Researcher: The target is a bacterial polyketide cyclase: MAVANIKVTLNCPIEKVWDKVTDLRDFGWRSDIKDIKIIDDKNFVEITKDGIETNFKVIECTKHQCWSFEIENANIKGTWIGKFYSNGDKTTLDFTENIISKKFIFKPFVGLYLRNQQKLYFKDLKEVLNCEEASHVQVL

The starting nanobody, numbered sequentially along its chain, is: EVQLVESGGGLVQPGRSLTLSCAASGFVSIIDGMGWYRQAPGKQRELVAAILAENTNYADSVKGRFTISRDNAKNSIYLQMNSLRPEDTALYYCAAVSAERTKVYWGQGTQVTVSS

Modelled complex:
Amino acid sequence: MAVANIKVTLNCPIEKVWDKVTDLRDFGWRSDIKDIKIIDDKNFVEITKDGIETNFKVIECTKHQCWSFEIENANIKGTWIGKFYSNGDKTTLDFTENIISKKFIFKPFVGLYLRNQQKLYFKDLKEVLNCEEASHVQVL
Amino acid sequence: EVQLVESGGGLVQPGRSLTLSCAASGFVSIIDGMGWYRQAPGKQRELVAAILAENTNYADSVKGRFTISRDNAKNSIYLQMNSLRPEDTALYYCAAVSAERTKVYWGQGTQVTVSS
């Protein structure tokens, strides 16, 4: 089991951050995503530019507070929990992924991949929001 | 298809050092992560060290003694093994995982024997 946590404070209001992060139809800012297919109100599929399809099932969506999923594809399963905190004109995002590799041989690489993917996600997010990062903590 | 060739194994005394090399060839553009595994006689194959992008992962038994590095221009990884112990004796395998993480490619292995 691999756990990846990243905590970033952005110099952006929470409304702007939440709206960008949670809008499944606006994924063009994500440099690694080819498509997002919305199945129903609780289920969607992310398709990476490398062709990996990952199923997401919504566990919680509480506006400006929490957005979380069960996630699964051919190689992994687990949970993604995104917590959002407003700090005046700033927003703290606290994202945690808890992932089990379905294959023992891939296990050492899953955590490394998650760390790299989280860094890419926030790089893309800062760019599309045109905002600066106030702080950054990543734990693998 | 990806091919991996290990080199650098041998017989060494405890406390000495070795450097293992692994060169990848073929369709190397599909390689995402690479690493070293080892298998002692009668035991399961185990992780030694893995590298993906700028991130590394080490088995607890080798932390502080072994260092994995990667040269993307040569499509190669290396394992610097310092302060070798008899329990490090094993067949060492290079592994590469594809970007989709759907395949693992293995080398043939290089033997490391640590003995007086």
């Amino acid at each position: 089991m691999a756990v990846a946590n990243i905590k970033v404070t952005l110099n952006c209001p929470i409304e702007k951050v939440w709206d960008k992060v949670t809008d499944l139809r606006d994924f063009g800012w994500r440099s690694d995503i080819k498509d997002i297919k919305i199945i129903d109100d609780k289920n969607f599929v992310e398709i990476t530019k490398d062709g990996i399809e990952t199923n997401f099932k919504v566990i919680e969506c509480t506006k400006h507070q929490c957005w979380s999923f069960e996630i699964e594809n051919a190689n992994i399963k687990g949970t993604w929990i995104g917590k959002f905190y407003s700090n005046g004109d700033k927003t703290t995002l606290d994202f945690t992924e808890n992932i089990i590799s379905k294959k023992f041989i891939f296990k050492p690489f899953v955590g490394l991949y998650l760390r790299n993917q989280q860094k890419l996600y926030f790089k893309d997010l800062k760019e599309v929001l045109n905002c600066e990062e106030a702080s950054h903590v990543q734990v693998l | 298809e990806v091919q991996l060739v290990e080199s650098g194994g041998g017989l060494v005394q405890p406390g000495r050092s070795l450097t293992l090399s692994c060169a990848a060839s073929g369709f190397v553009s599909i390689i995402d992560g690479m690493g070293w595994y080892r298998q002692a006689p009668g035991k399961q194959r185990e992780l030694v060290a893995a590298i993906l992008a700028e991130n590394t992962n080490y088995a607890d038994s080798v932390k502080g003694r072994f260092t994995i590095s990667r040269d993307n221009a040569k499509n190669s990884i290396y394992l610097q093994m310092n302060s070798l112990r008899p329990e490090d004796t094993a067949l060492y395998y290079c592994a590469a995982v594809s970007a989709e993480r759907t395949k693992v490619y293995w080398g043939q292995g290089t033997q490391v024997t640590v003995s007086s």

Modeller: The structures and binding effects here, however plausible, are computed predictions rather than measurements.

Researcher: Does L52I/T56V/V104Y make this nanobody a weaker binder?

Modeller: Yes, it is predicted to be weaker. Beforehand, the binder's L52 in CDR2 rests against target F109, L112 and Y113, its T56 grazes target L112, and its V104 in CDR3 meets target I105 and F106. The variant has no reliable pose, and this step cannot separate the changes.

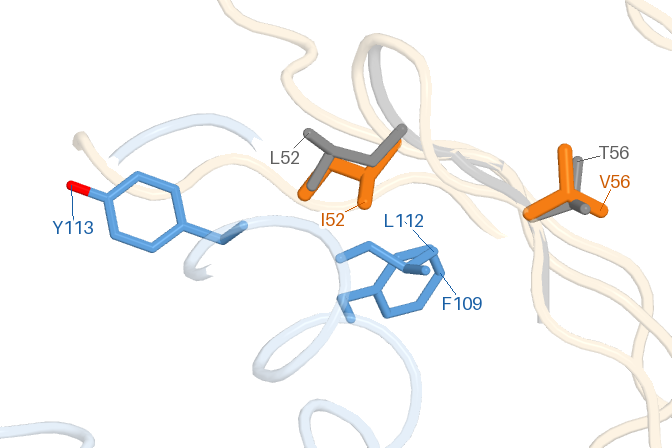
L52I/T56V laid onto the earlier pose, with old side chains gray, new ones orange, and target F109, L112 and Y113 blue. Dashes in these pictures mark polar contacts in a single prediction; the description keeps to bonds found in a majority of the models.

Researcher: How does L52I alone affect the bound state?

Modeller: The modelled bound state is destabilised, and the binder's placement is again uncertain. Isoleucine is as hydrophobic as leucine but branches closer to the backbone, which may fit target F109, L112 and Y113 less well in this version of the loop.

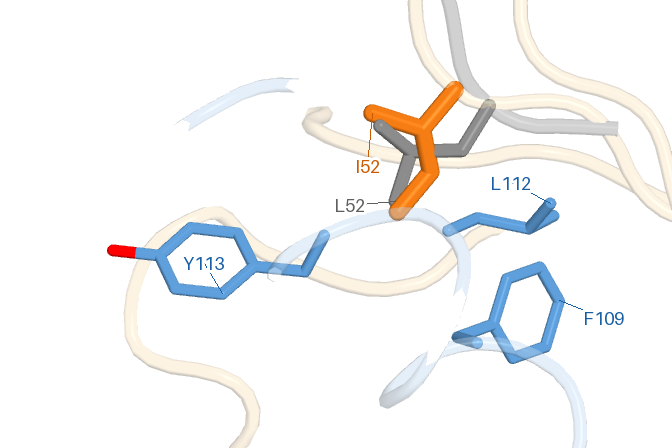
L52I beside target F109, L112 and Y113.

Researcher: If N55F were the only difference from the start, would binding remain the same?

Modeller: No, predicted binding increases greatly, making this the best design so far. In CDR2, N55 touches target L112 and R115 and hydrogen-bonds to the L112 backbone. Phenylalanine gives up that bond but lies against L112, R115 and N116, suggesting that this helix suits a broad nonpolar face. Binder E54 also gains a salt bridge to target K119, while binder L52 trades target F109 for N116.

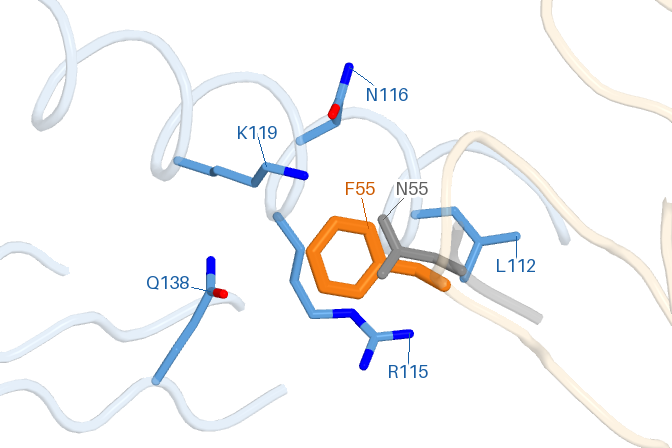
N55F with target L112, R115, N116 and K119.

Researcher: Building on that, is F55L harmful or helpful?

Modeller: Harmful, the predictions suggest. Leucine reaches the same target residues, but binder L52 and A53 lose touch with target N116, and binder E54 stops packing against target K119. The ring may help seat the whole loop.

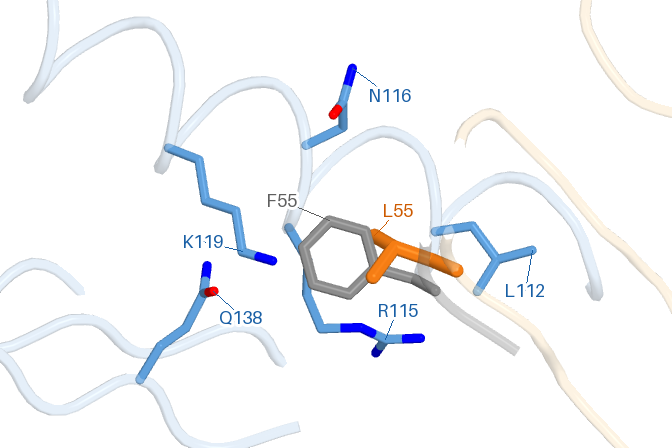
F55L with target L112, R115, N116 and K119.

Researcher: Any binding benefit from F55S?

Modeller: None. It is a large predicted liability, with no dependable pose. Serine is probably too small and polar to replace a ring covering target L112, R115 and N116.

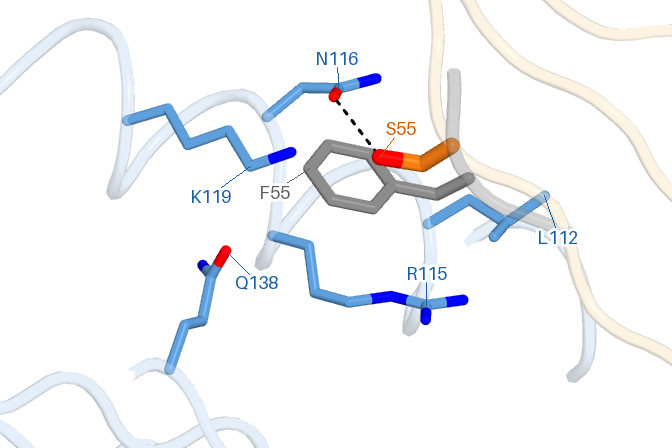
F55S with target L112, R115 and N116.

Researcher: Does F55V/T102L/K103L weaken binding?

Modeller: Yes, computed binding is far weaker, and the complex cannot be placed confidently. The binder's T102 and K103 in CDR3 only brush target F106 beforehand, so losing the ring at 55 is the likeliest cause, though it is not isolated here.

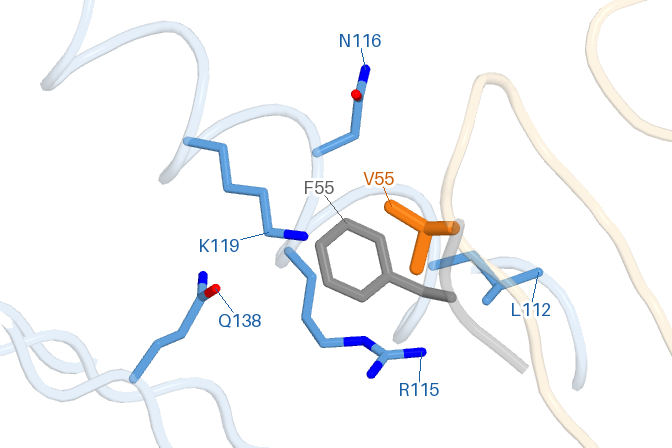
F55V with target L112, R115 and N116.

Researcher: How would you characterise the impact of G35N on the bound state?

Modeller: It is predicted to be destabilised. In CDR1, G35 scarcely reaches target F109. Asparagine packs against that ring, as binder L52 now does, but the binder's framework Y37 loses its hydrogen bond to the target I105 backbone. The added bulk may shift how the binder sits.

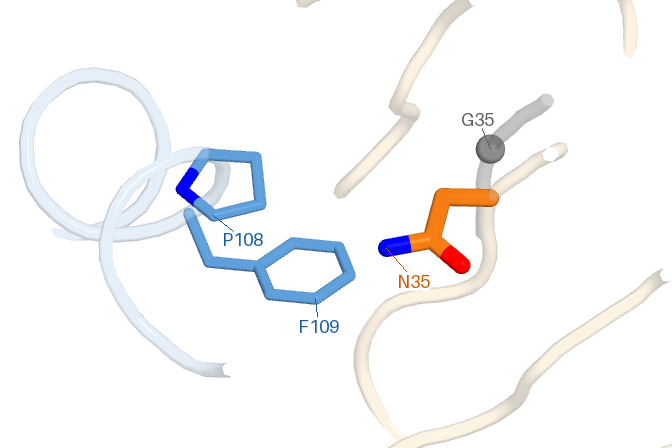
G35N beside target P108 and F109.

Researcher: With D32N as the only change, would binding stay the same?

Modeller: Yes, it is expected to stay about the same. Either side chain at this CDR1 position just skims target Y113, so the charge seems to matter little. The best design so far still carries only N55F.

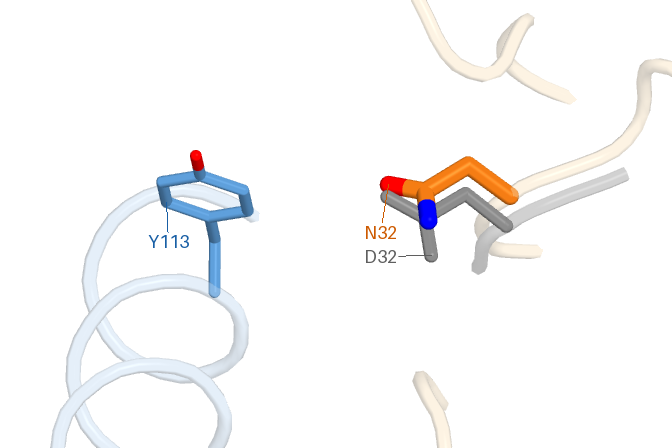
D32N near target Y113.

Researcher: Is E54L/F55G/R101Y harmful or helpful?

Modeller: Very harmful, by prediction. It removes the binder's acid that pairs with target K119 and its ring on the helix, and replaces the CDR3 arginine lying against target Y113. Glycine may also loosen CDR2, but with no trustworthy pose and several changes at once, the cause stays open.

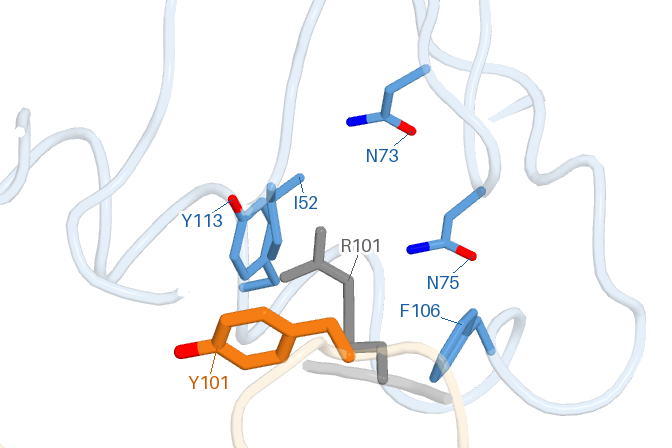
R101Y with target I52, N75, F106 and Y113.

Researcher: Any benefit from I51D?

Modeller: None. Modelled binding is far worse, with no settled pose. Binder I51 in CDR2 hardly meets target F109 and L112, so its contacts do not explain this. The position usually faces a nanobody's core, where a charge could disturb the fold.

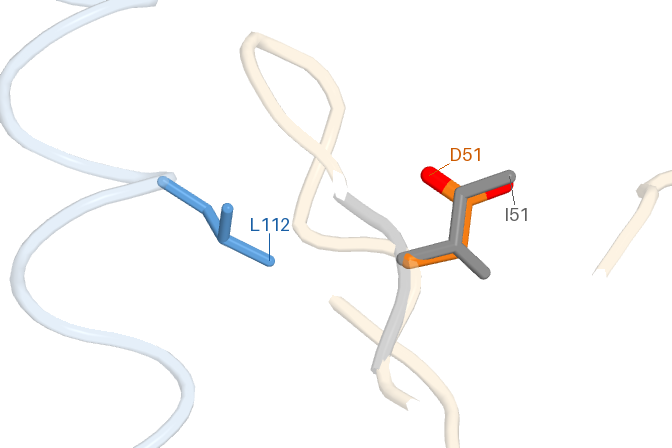
I51D laid onto the earlier pose, near target L112.

Researcher: Does A99F make it a weaker binder?

Modeller: No, a stronger one in the predictions, and A99F joins N55F in the best design so far. In CDR3, A99 only grazes target D50 and I52. Phenylalanine nestles against target N75, F106, F109 and Y113, and its backbone hydrogen-bonds to N75. Binder T102 also settles onto target K103 and F106. The ring plausibly fills an aromatic hollow that alanine leaves empty.

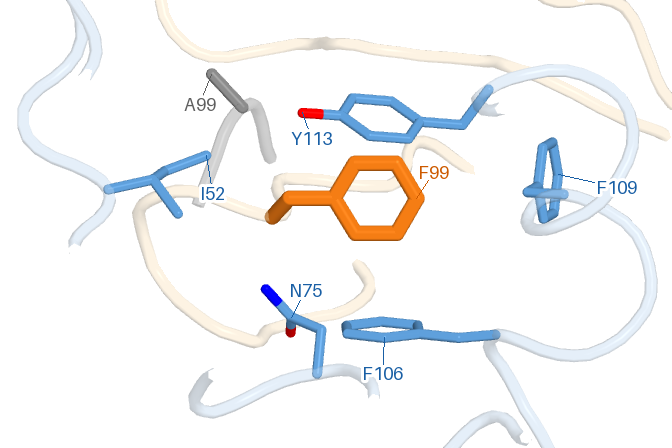
A99F, with the old binder laid onto the new pose, among target N75, F106, F109 and Y113.

Researcher: What does L52S do to the bound state?

Modeller: The computed bound state is strongly destabilised. Leucine contacts target L112, Y113 and N116, whereas serine scarcely reaches L112. Binder A53 also loses target N116, and binder N57 loses its hold on target P108 and L112. Hydrophobic bulk here seems to anchor CDR2.

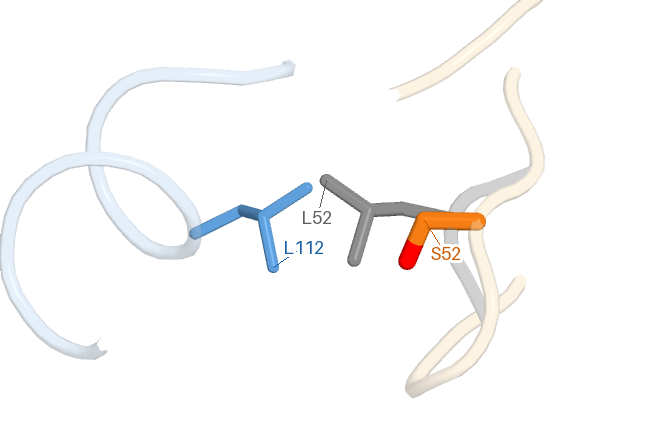
L52S, with the old binder laid onto the new pose, beside target L112.

Researcher: If T102N were the only difference from the best design so far, would binding remain the same?

Modeller: Yes, predicted binding is about the same, so threonine stays. It leans on target K103 and F106, while asparagine instead hydrogen-bonds to target N75 and K103. Polar groups must shed water to form such bonds, which may make this an even trade.

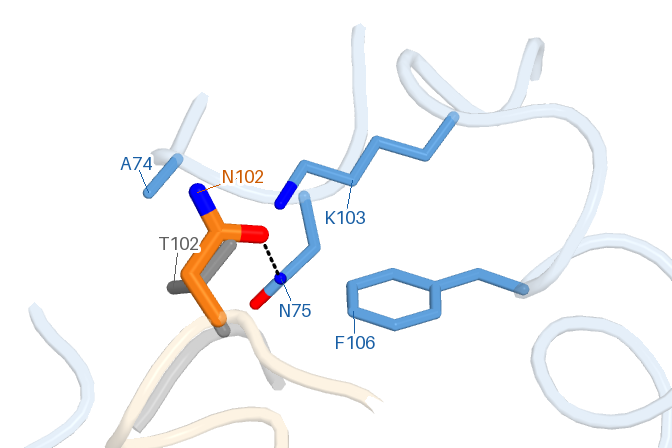
T102N with target N75, K103 and F106.

Researcher: Does N57Y/S98L/F99Y harm or help?

Modeller: It is predicted to harm greatly, leaving no reliable pose. The binder loses the asparagine that bonds to the target P108 backbone, gains bulk at 98 beside target F106, and adds a hydroxyl to the ring lodged among the target's aromatics. Any of these could contribute.

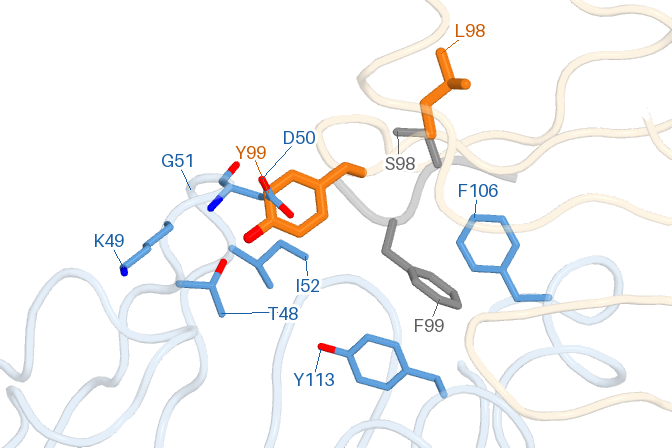
S98L/F99Y laid onto the earlier pose, with target D50, I52, F106 and Y113.

Researcher: Any binding benefit from M34R/E54G/N57D?

Modeller: No predicted benefit and no harm, so the variant is not kept. Binder position 34 in CDR1 only skims target F109 either way. Glycine loses the salt bridge to target K119, and aspartate loses the bond to the target P108 backbone, while binder F55 gains contact with K119. Those polar links appear dispensable, or their loss is offset.

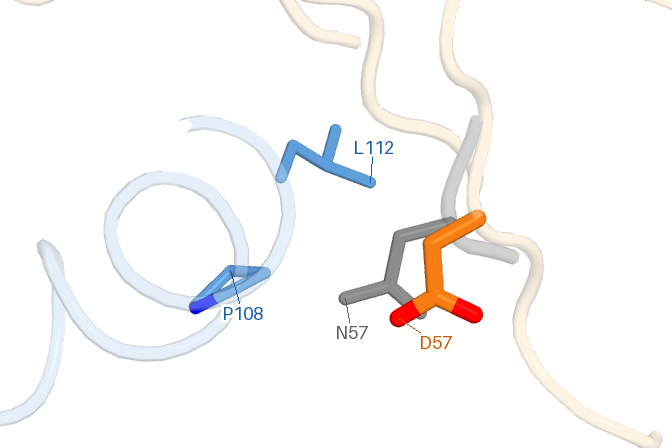
N57D beside target P108 and L112.

Researcher: Does A50G/F99L/T102A weaken the binder?

Modeller: Yes, its modelled binding is weaker. Glycine at 50 in CDR2 gives up most of alanine's contact with target F109. Leucine at 99 keeps target N75 and Y113 but misses F106 and F109. Alanine at 102 still meets target F106, and swaps packing against target K103 for a backbone hydrogen bond. Thinner coverage of the target's phenylalanines is a plausible cause.

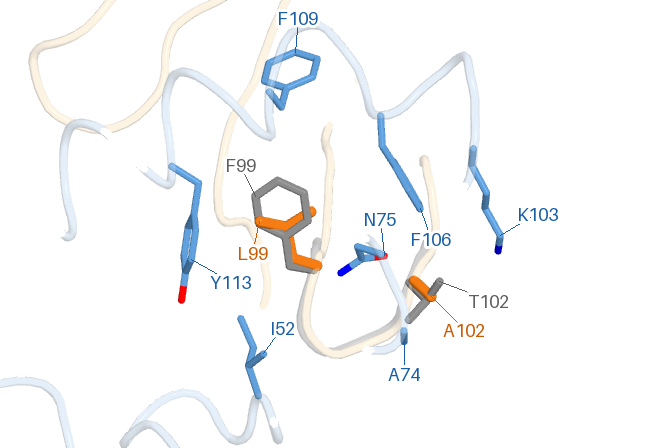
F99L/T102A with target N75, K103, F106, F109 and Y113.

Researcher: How would you characterise the impact of A53S/V97I/S98T?

Modeller: The predicted bound state is essentially unaltered, and these changes are not carried forward. Serine adds a hydrogen bond to target N116, isoleucine covers target F106 and F109 as valine does, and binder position 98 stays at the fringe of F106. These conservative swaps seem to cover little new surface.

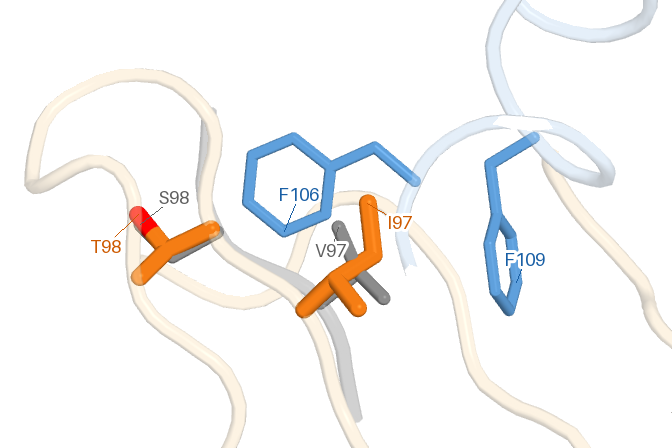
V97I/S98T beside target F106 and F109.

Researcher: If M34R/L52I/F55Y were the only difference, would binding remain the same?

Modeller: No, it is predicted to increase. Tyrosine keeps the ring contacts with target L112, R115 and N116 and extends to K119. Binder I52 holds target L112 and Y113 and exchanges N116 for F109, while binder R34 remains marginal to F109. No single change can take the credit. Since L52I alone hurts the starting design, its effect may depend on its neighbours, perhaps the ring at 55.

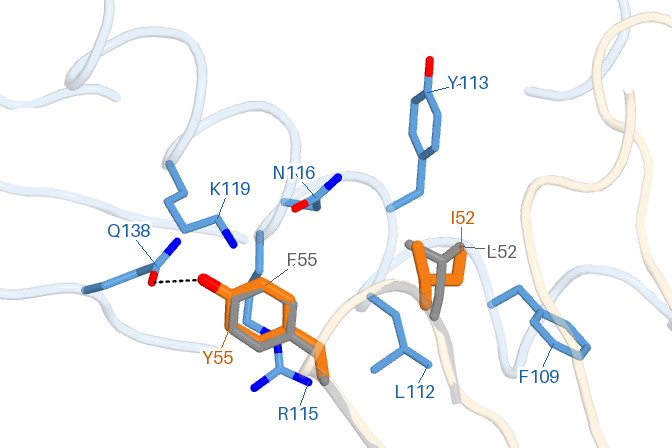
L52I/F55Y with target F109, L112, Y113, R115, N116 and K119.

Researcher: Which design is best overall?

Modeller: That last variant, which differs from the start by M34R/L52I/N55Y/A99F. It is predicted to bind far better than the start, with a confidently modelled interface: EVQLVESGGGLVQPGRSLTLSCAASGFVSIIDGRGWYRQAPGKQRELVAAIIAEYTNYADSVKGRFTISRDNAKNSIYLQMNSLRPEDTALYYCAAVSFERTKVYWGQGTQVTVSS

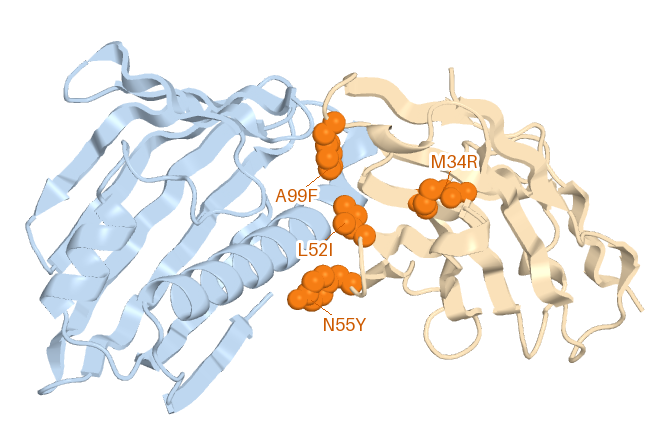
The final complex, with the target pale blue, the binder pale orange and side chains that differ from the start as orange spheres.

Researcher: What does this target want from a binder?

Modeller: The predictions favour nonpolar and aromatic cover for the target's helical surface from I105 to K119. The clearest gains come from rings at binder positions 55 and 99: phenylalanine or tyrosine at 55, along target L112, R115 and N116, and phenylalanine at 99, against target N75, F106 and Y113. Binder position 52 needs hydrophobic bulk, either leucine or, in the final context, isoleucine. Around these, the binder's A50, V97 and V104 and its framework Y37, L47 and W106 cover target I105, F106, P108 and F109.

The predictions argue against smaller side chains at binder position 55, serine at 52, aspartate at 51 and asparagine in place of G35. Variants that add hydrogen bonds at 53 or 102, or lose the polar links at 54 and 57, come out about even, so close packing appears to be the priority.